Engineer: The surface this binder covers is mostly helical, a hydrophobic patch bordered by charged residues and loops. It belongs to a DUF222 domain-containing protein from Actinomycetes.

The target sequence is: MEPSGLGPAGDVALLAHMLRADRADVASYARVLTGTLAGALPEGMVEVEQRRGLADRMAGREGRAVALVVHGLDRELELREGARGMVEAQVRQVVRGVVISRKAVGIDEWLHALAEDLARIAARDAAARAALERFLGT

The starting 64-residue minibinder is: SDELVKRYFERKIREAKRLAKEYRKKAKESGGDKAYSLSAFVYALRKEVYKEKYKEFLEKIANA

Co-folded model of the target and the binder:
Amino acid sequence: MEPSGLGPAGDVALLAHMLRADRADVASYARVLTGTLAGALPEGMVEVEQRRGLADRMAGREGRAVALVVHGLDRELELREGARGMVEAQVRQVVRGVVISRKAVGIDEWLHALAEDLARIAARDAAARAALERFLGT
Amino acid sequence: SDELVKRYFERKIREAKRLAKEYRKKAKESGGDKAYSLSAFVYALRKEVYKEKYKEFLEKIANA
């Protein structure tokens, strides 16, 4: 629910700002996956691609996360910054290290795919299961 | 206004937390139903992502 405290024109502008602020973004997902959720993910499962311009490199600054890939059990789950700052989600099927198909998906489908892979890992790894349970209790 | 955006993020975080807890409870009561368990994870993850975005927003307005 998004009640208005402004007139009609102000309501539309505020709502548009909130919707843009509510959009998924790679950096936020990367921070959660490499921070809060890190214990449930095997070493190396999450890779983050950062973009550093020349000025960033010369100043020693870390760049901005522009893509992340979660290496699931038999697929890769990618989030990537696309045109106009929109996040693009993709699921890629991988056989013996080779991508054999890819499908653009919505963020909800991507999240469910991630949850499925984490559940499969937790079924076989007690430490991952414990970390996932801790995450769910937060 | 900044205050309206703050309340928006706080509401989204609260809603995601509530749903995560609700689905986790349903998963336990059902003996580990897969669909409830997956939903609990999705909402817990969305909650944490909203918290990160809220932190980013607060940093931006503090530096403005």
């Amino acid at each position: 629910m998004e009640p208005s405290g402004l007139g009609p024109a102000g309501d539309v502008a505020l709502l548009a700002h909130m919707l843009r602020a509510d959009r998924a973004d790679v950096a936020s997902y990367a921070r959660v996956l490499t921070g809060t959720l890190a214990g449930a993910l095997p070493e190396g499962m999450v890779e983050v691609e950062q973009r550093r311009g020349l000025a960033d490199r010369m100043a020693g600054r870390e760049g901005r996360a522009v893509a992340l890939v979660v290496h699931g059990l038999d697929r890769e789950l990618e989030l990537r910054e696309g045109a106009r700052g929109m996040v693009e989600a993709q699921v890629r099927q991988v056989v013996r290290g080779v991508v054999i198909s890819r499908k653009a998906v919505g963020i909800d489908e991507w999240l469910h795919a991630l949850a499925e892979d984490l559940a499969r890992i937790a079924a076989r790894d007690a430490a991952a299961r414990a970390a996932l349970e801790r995450f769910l209790g937060t | 206004s900044d205050e309206l955006v703050k309340r928006y993020f706080e509401r989204k975080i609260r809603e995601a937390k509530r749903l995560a807890k609700e689905y986790r409870k349903k998963a336990k009561e059902s003996g580990g139903d897969k669909a409830y368990s997956l939903s609990a994870f999705v909402y817990a993850l969305r909650k944490e992502v909203y918290k990160e975005k809220y932190k980013e927003f607060l940093e931006k307005i503090a530096n403005a």

How do they fit together?

Analyst: The binder's second helix lays Phe41, Val42 and Leu45 across the patch, which includes target Leu111 and Phe135. Its first helix meets the target between Leu14 and Asp22. Every structure here, and every gain, loss or lack of change in binding, is estimated by computation rather than measured.

Engineer: What happens with asparagine in place of Arg46 and threonine in place of Lys53?

Analyst: That design is predicted to bind far more weakly, and it has no reliable pose. Originally, Arg46 forms a salt bridge with target Asp108, while Lys53 pairs with target Asp25 and hydrogen-bonds to the nearby backbone. Shorter, neutral side chains probably cannot keep those links, though neither substitution is isolated.

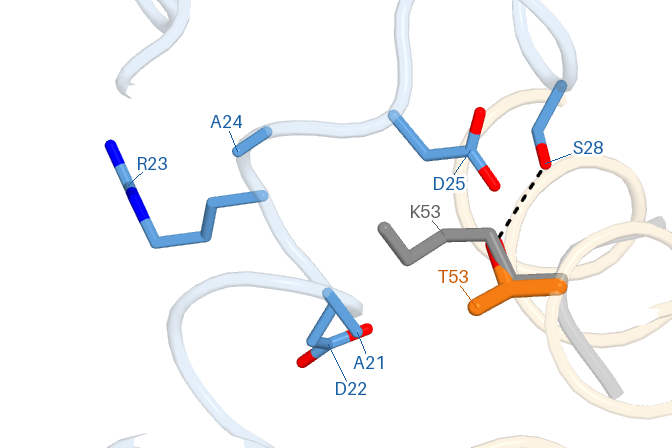
Threonine in place of Lys53 near target Ala21, Arg23 and Asp25, with the old side chain gray, the new one orange and target residues blue. In every panel, a dashed line is a polar contact in that particular model; the text follows the consensus of the predictions, so the two can differ.

Engineer: And methionine in place of Phe9, with lysine in place of Leu45?

Analyst: The pair is expected to reduce affinity sharply. Phe9 normally rests on target Ala21, and Leu45 among target Tyr29, Val32, Leu111 and Phe135. The variant cannot be placed with confidence, but burying a charge in that greasy site is a plausible cause.

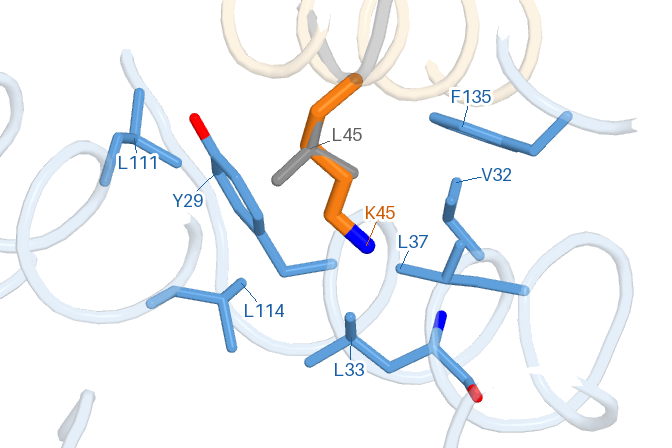
Lysine in place of Leu45, overlaid on the earlier pose, with target Tyr29, Leu111 and Phe135.

Engineer: What about phenylalanine in place of Arg24 and tyrosine in place of Arg46?

Analyst: They are predicted to impair binding severely, leaving the pose uncertain. Arg24 donates a hydrogen bond to the backbone of target Leu136, which a phenylalanine side chain cannot do, and tyrosine has no charge to offer target Asp108. Either loss could matter.

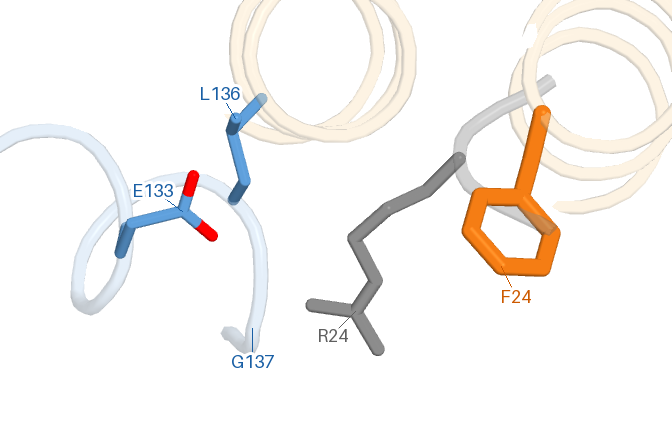
Phenylalanine in place of Arg24, overlaid on the earlier pose, with target Glu133, Leu136 and Gly137.

Engineer: How does histidine in place of Lys47 fare?

Analyst: It is expected to hurt. The lysine hydrogen-bonds to target Thr138, including its backbone, whereas histidine makes no lasting contact, perhaps for lack of reach.

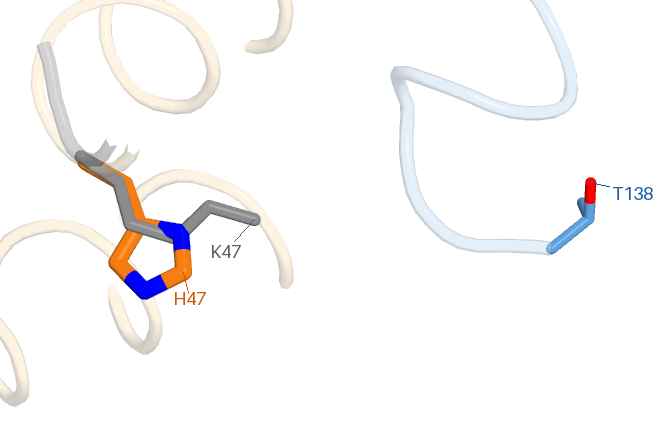
Histidine in place of Lys47, with target Thr138.

Engineer: Suppose we have alanine in place of Leu45 and leucine in place of Glu48.

Analyst: The design is predicted to bind much more weakly. Leu48 keeps the glutamate's contacts with target Val32, Thr36 and Phe135, but Ala45 retains only target Leu111. An underfilled hydrophobic site seems the likelier cause, although the two substitutions come together.

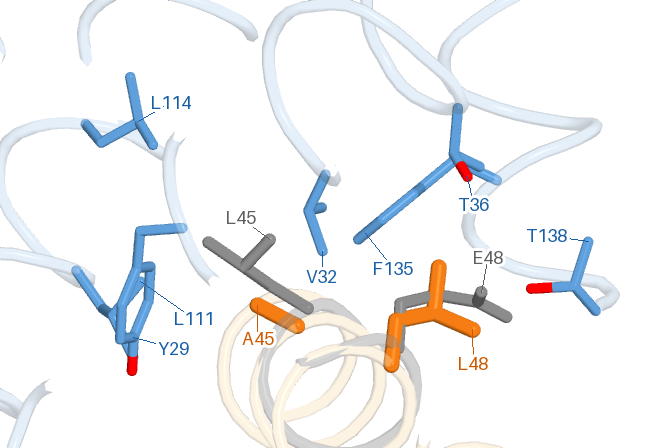
Leucine in place of Glu48 and alanine in place of Leu45, with target Val32, Thr36, Leu111 and Phe135.

Engineer: And tryptophan in place of Glu52?

Analyst: That is expected to reduce affinity, so the starting design remains the current lead. Glu52 lies against target Ser28 and Arg31, and tryptophan keeps only Arg31. Elsewhere, binder Leu4 leaves target Leu14, and binder Lys60 approaches the like-charged target Arg20. The bulky ring may shift the binder at this polar edge.

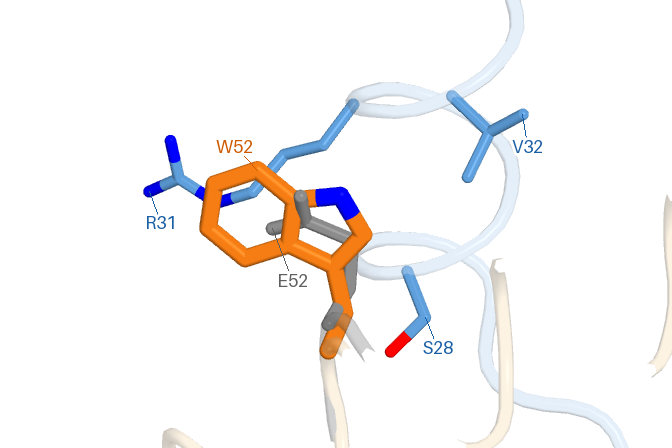
Tryptophan in place of Glu52, with target Ser28, Arg31 and Val32.

Engineer: What comes of tyrosine in place of Phe9 and lysine in place of Arg46?

Analyst: This design is predicted to bind more tightly and becomes the current lead, carrying both substitutions forward. Tyr9 still rests on target Ala21, while Lys46 preserves the salt bridge to target Asp108 and the contact with Leu111. These unchanged contacts do not explain the gain.

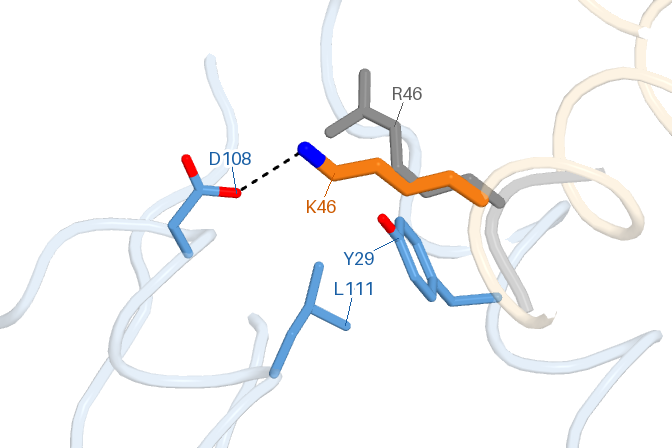
Lysine in place of Arg46, with target Tyr29, Asp108 and Leu111.

Engineer: How about phenylalanine in place of Ala44 and aspartate in place of Glu56?

Analyst: Predicted binding stays about level, and neither is kept. Phe44 reaches target Leu136 as well as Phe135, and Asp56 pairs with target Arg31, whereas Glu56 sits near the like-charged target Asp25. However, binder Phe41 loses target Phe135, and binder Leu45 trades target Tyr29 and Val32 for Leu114. The gains and losses may cancel.

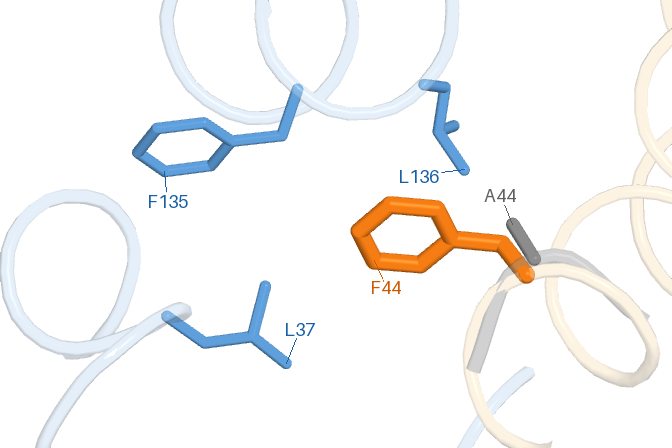
Phenylalanine in place of Ala44, with target Leu37, Phe135 and Leu136.

Engineer: What does glutamine in place of Lys53 do?

Analyst: It is expected to leave affinity much the same, so the current lead stands. Lys53 hydrogen-bonds to the target backbone at Arg20, Ala21 and Arg23, while glutamine only grazes that region. Binder Tyr8, Tyr9 and Leu45 also lose some packing. The contacts do not show why this costs so little.

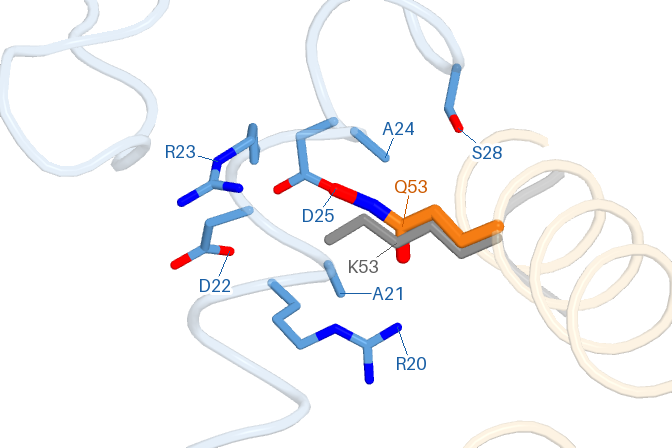
Glutamine in place of Lys53, with target Arg20, Ala21, Arg23 and Asp25.

Engineer: And aspartate in place of Glu52?

Analyst: It is predicted to improve binding, and Asp52 joins the current lead. It keeps the glutamate's salt bridge to target Arg31 and adds packing and a hydrogen bond with target Ser28. The shorter side chain appears to hold its carboxylate where it can serve both partners.

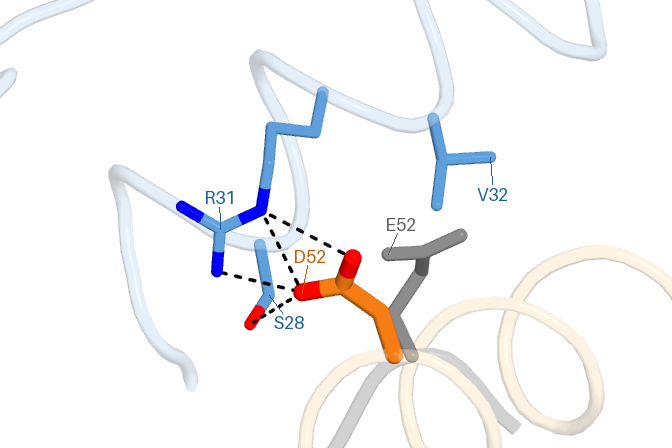
Aspartate in place of Glu52, with target Ser28, Arg31 and Val32.

Engineer: What of aspartate in place of Glu48, with leucine in place of Tyr50?

Analyst: Little change in binding is predicted, and the pair is not adopted. Asp48 still touches target Val32 and Phe135. Leu50 gives up the tyrosine's hydrogen bond to target Asp22 and just brushes Ala21, while binder Val49 gains target Val32. That hydrogen bond looks dispensable in this setting.

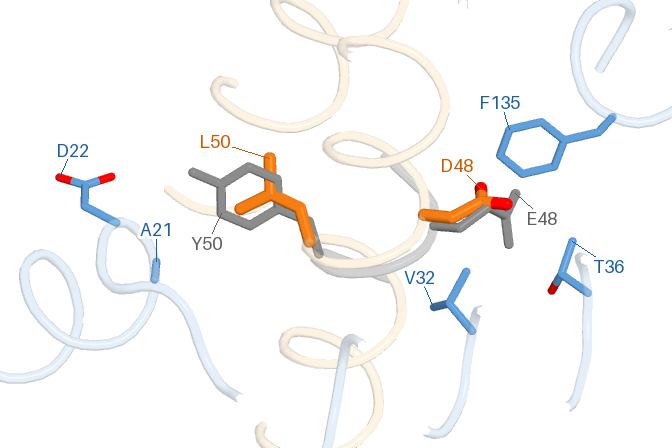
Aspartate in place of Glu48 and leucine in place of Tyr50, with target Ala21, Asp22, Val32 and Phe135.

Engineer: Consider aspartate in place of Tyr8 and leucine in place of Phe57.

Analyst: They are expected neither to help nor to hurt, so the current lead holds. Tyr8's packing on target Met18 and Ala21 and its hydrogen bond to Asp22 disappear, as do other first-helix contacts and Phe57's faint touch on target His17. New contacts, including a salt bridge from binder Lys53 to target Asp25, may compensate.

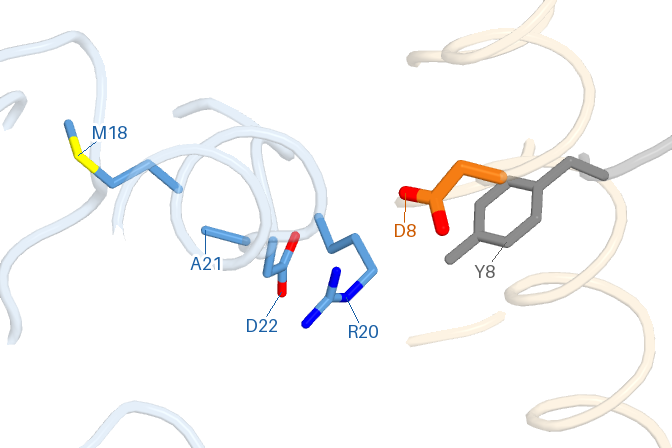
Aspartate in place of Tyr8, with target Met18, Ala21 and Asp22.

Engineer: And serine in place of Tyr50?

Analyst: It is predicted to impair binding greatly, and no dependable pose emerges. Losing the hydrogen bond to target Asp22 is unlikely to be the whole reason, since the leucine design lacks it too. This position may need bulk or helix stability, both of which leucine supplies better than serine.

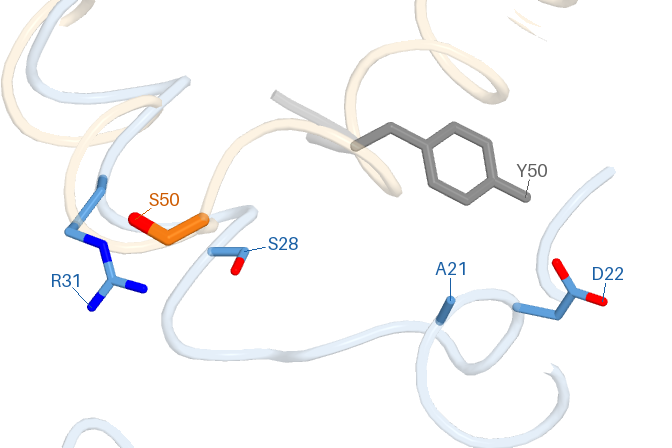
Serine in place of Tyr50, overlaid on the earlier pose, with target Ala21 and Asp22.

Engineer: What about threonine in place of Val5?

Analyst: Expected affinity hardly moves, and valine stays. The similarly sized threonine swaps packing against target His17 for a hydrogen bond to it. Elsewhere, binder Val49 gains target Val32 and binder Lys53 loses some contacts, possibly an even trade.

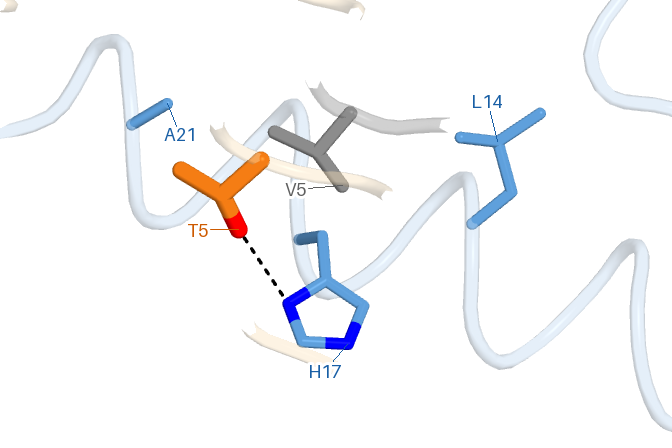
Threonine in place of Val5, with target Leu14, His17 and Ala21.

Engineer: How do valine in place of Arg24 and phenylalanine in place of Leu45 fare?

Analyst: They are expected to enhance affinity, and both enter the current lead. Phe45 keeps the leucine's partners and also reaches target Leu33 and Leu37, while Val24 nearly loses the arginine's contact with target Leu136. Binder Glu56 is also no longer close to target Asp25. Fuller occupation of the hydrophobic site would fit the alanine and lysine results, but Phe45 cannot take sole credit.

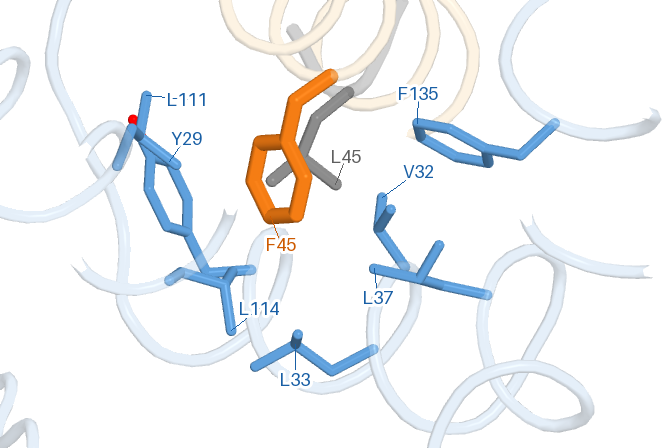
Phenylalanine in place of Leu45, with target Tyr29, Leu33, Leu37 and Phe135.

Engineer: And arginine in place of Lys46, with proline in place of Glu48?

Analyst: That combination is expected to hurt badly, with no trustworthy pose. In the current lead, Lys46 pairs with target Asp108, and Glu48 lies on target Val32 and Phe135. Arginine makes the same salt bridge in the starting design, so suspicion falls on proline, which tends to break helices.

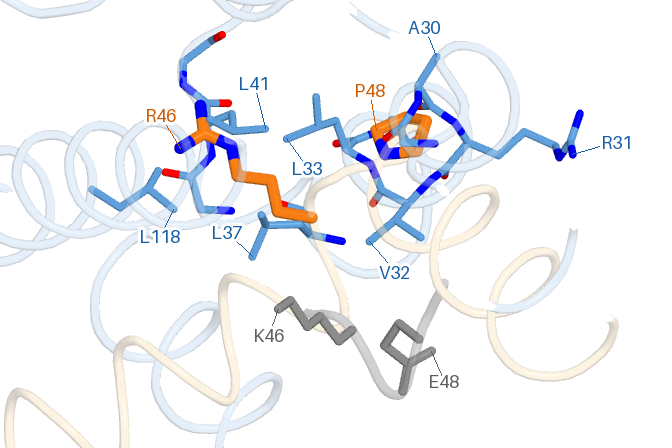
Arginine in place of Lys46 and proline in place of Glu48, overlaid on the earlier pose, with target Tyr29, Val32 and Leu37.

Engineer: What does leucine in place of Phe57 do alone?

Analyst: Binding is predicted to be about the same, and phenylalanine stays. Its ring rests on target His17, while leucine finds no steady partner, suggesting that this peripheral contact contributes little.

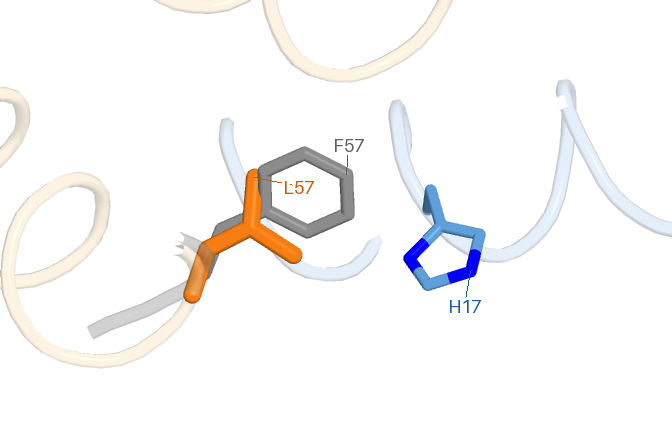
Leucine in place of Phe57, with target His17.

Engineer: How about arginine in place of Lys34 and aspartate in place of Glu48?

Analyst: No appreciable change in affinity is expected, and neither is retained. Arg34 keeps the salt bridge to target Glu116 without the lysine's packing. Asp48 stays on target Val32 but exchanges Phe135 for a hydrogen bond to Thr36, and binder Lys47 loses its bond to the backbone of target Thr138. These shifts seem to balance.

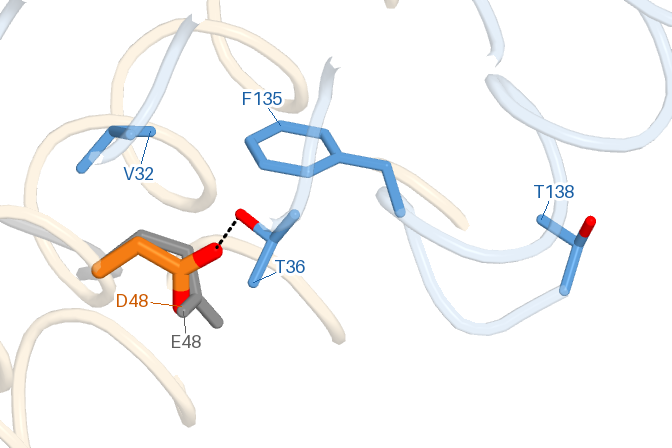
Aspartate in place of Glu48, with target Val32, Thr36, Phe135 and Thr138.

Engineer: Which design comes out best overall?

Analyst: The one carrying Tyr9, Val24, Phe45, Lys46 and Asp52. It is predicted to bind far more tightly than the starting design, with a confidently modelled interface.

Its sequence is: SDELVKRYYERKIREAKRLAKEYVKKAKESGGDKAYSLSAFVYAFKKEVYKDKYKEFLEKIANA

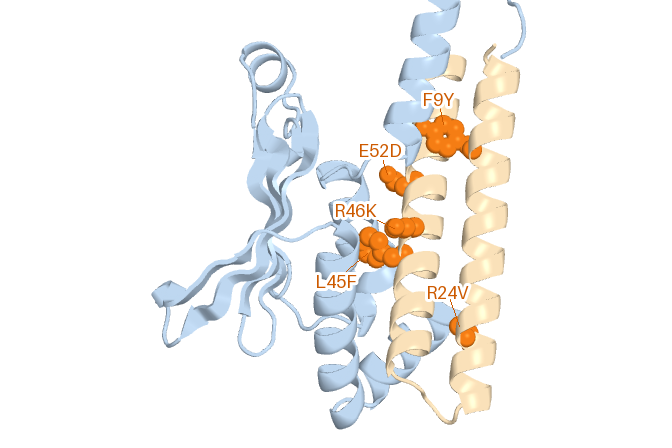
The whole final complex, with the target pale blue, the binder pale orange and side chains that differ from the start as orange spheres.

Engineer: So what does this target want from a binder?

Analyst: The predictions favor an unbroken second helix with large hydrophobic side chains at its center. Binder Phe45 and Phe41, the latter never varied, cover the patch around target Leu37, Leu111 and Phe135. Around them, the favored binder has a positive charge at 46 for target Asp108, lysine at 47 for target Thr138, aspartate at 52 for target Ser28 and Arg31, and a sizeable residue such as tyrosine or leucine at 50. Binder positions 5, 8 and 57 look more forgiving.

The predictions argue against histidine at 47, serine at 50 and tryptophan at 52. Less directly, because the evidence comes from paired substitutions, they also discourage a small or charged residue at 45, a neutral one at 46 and proline at 48.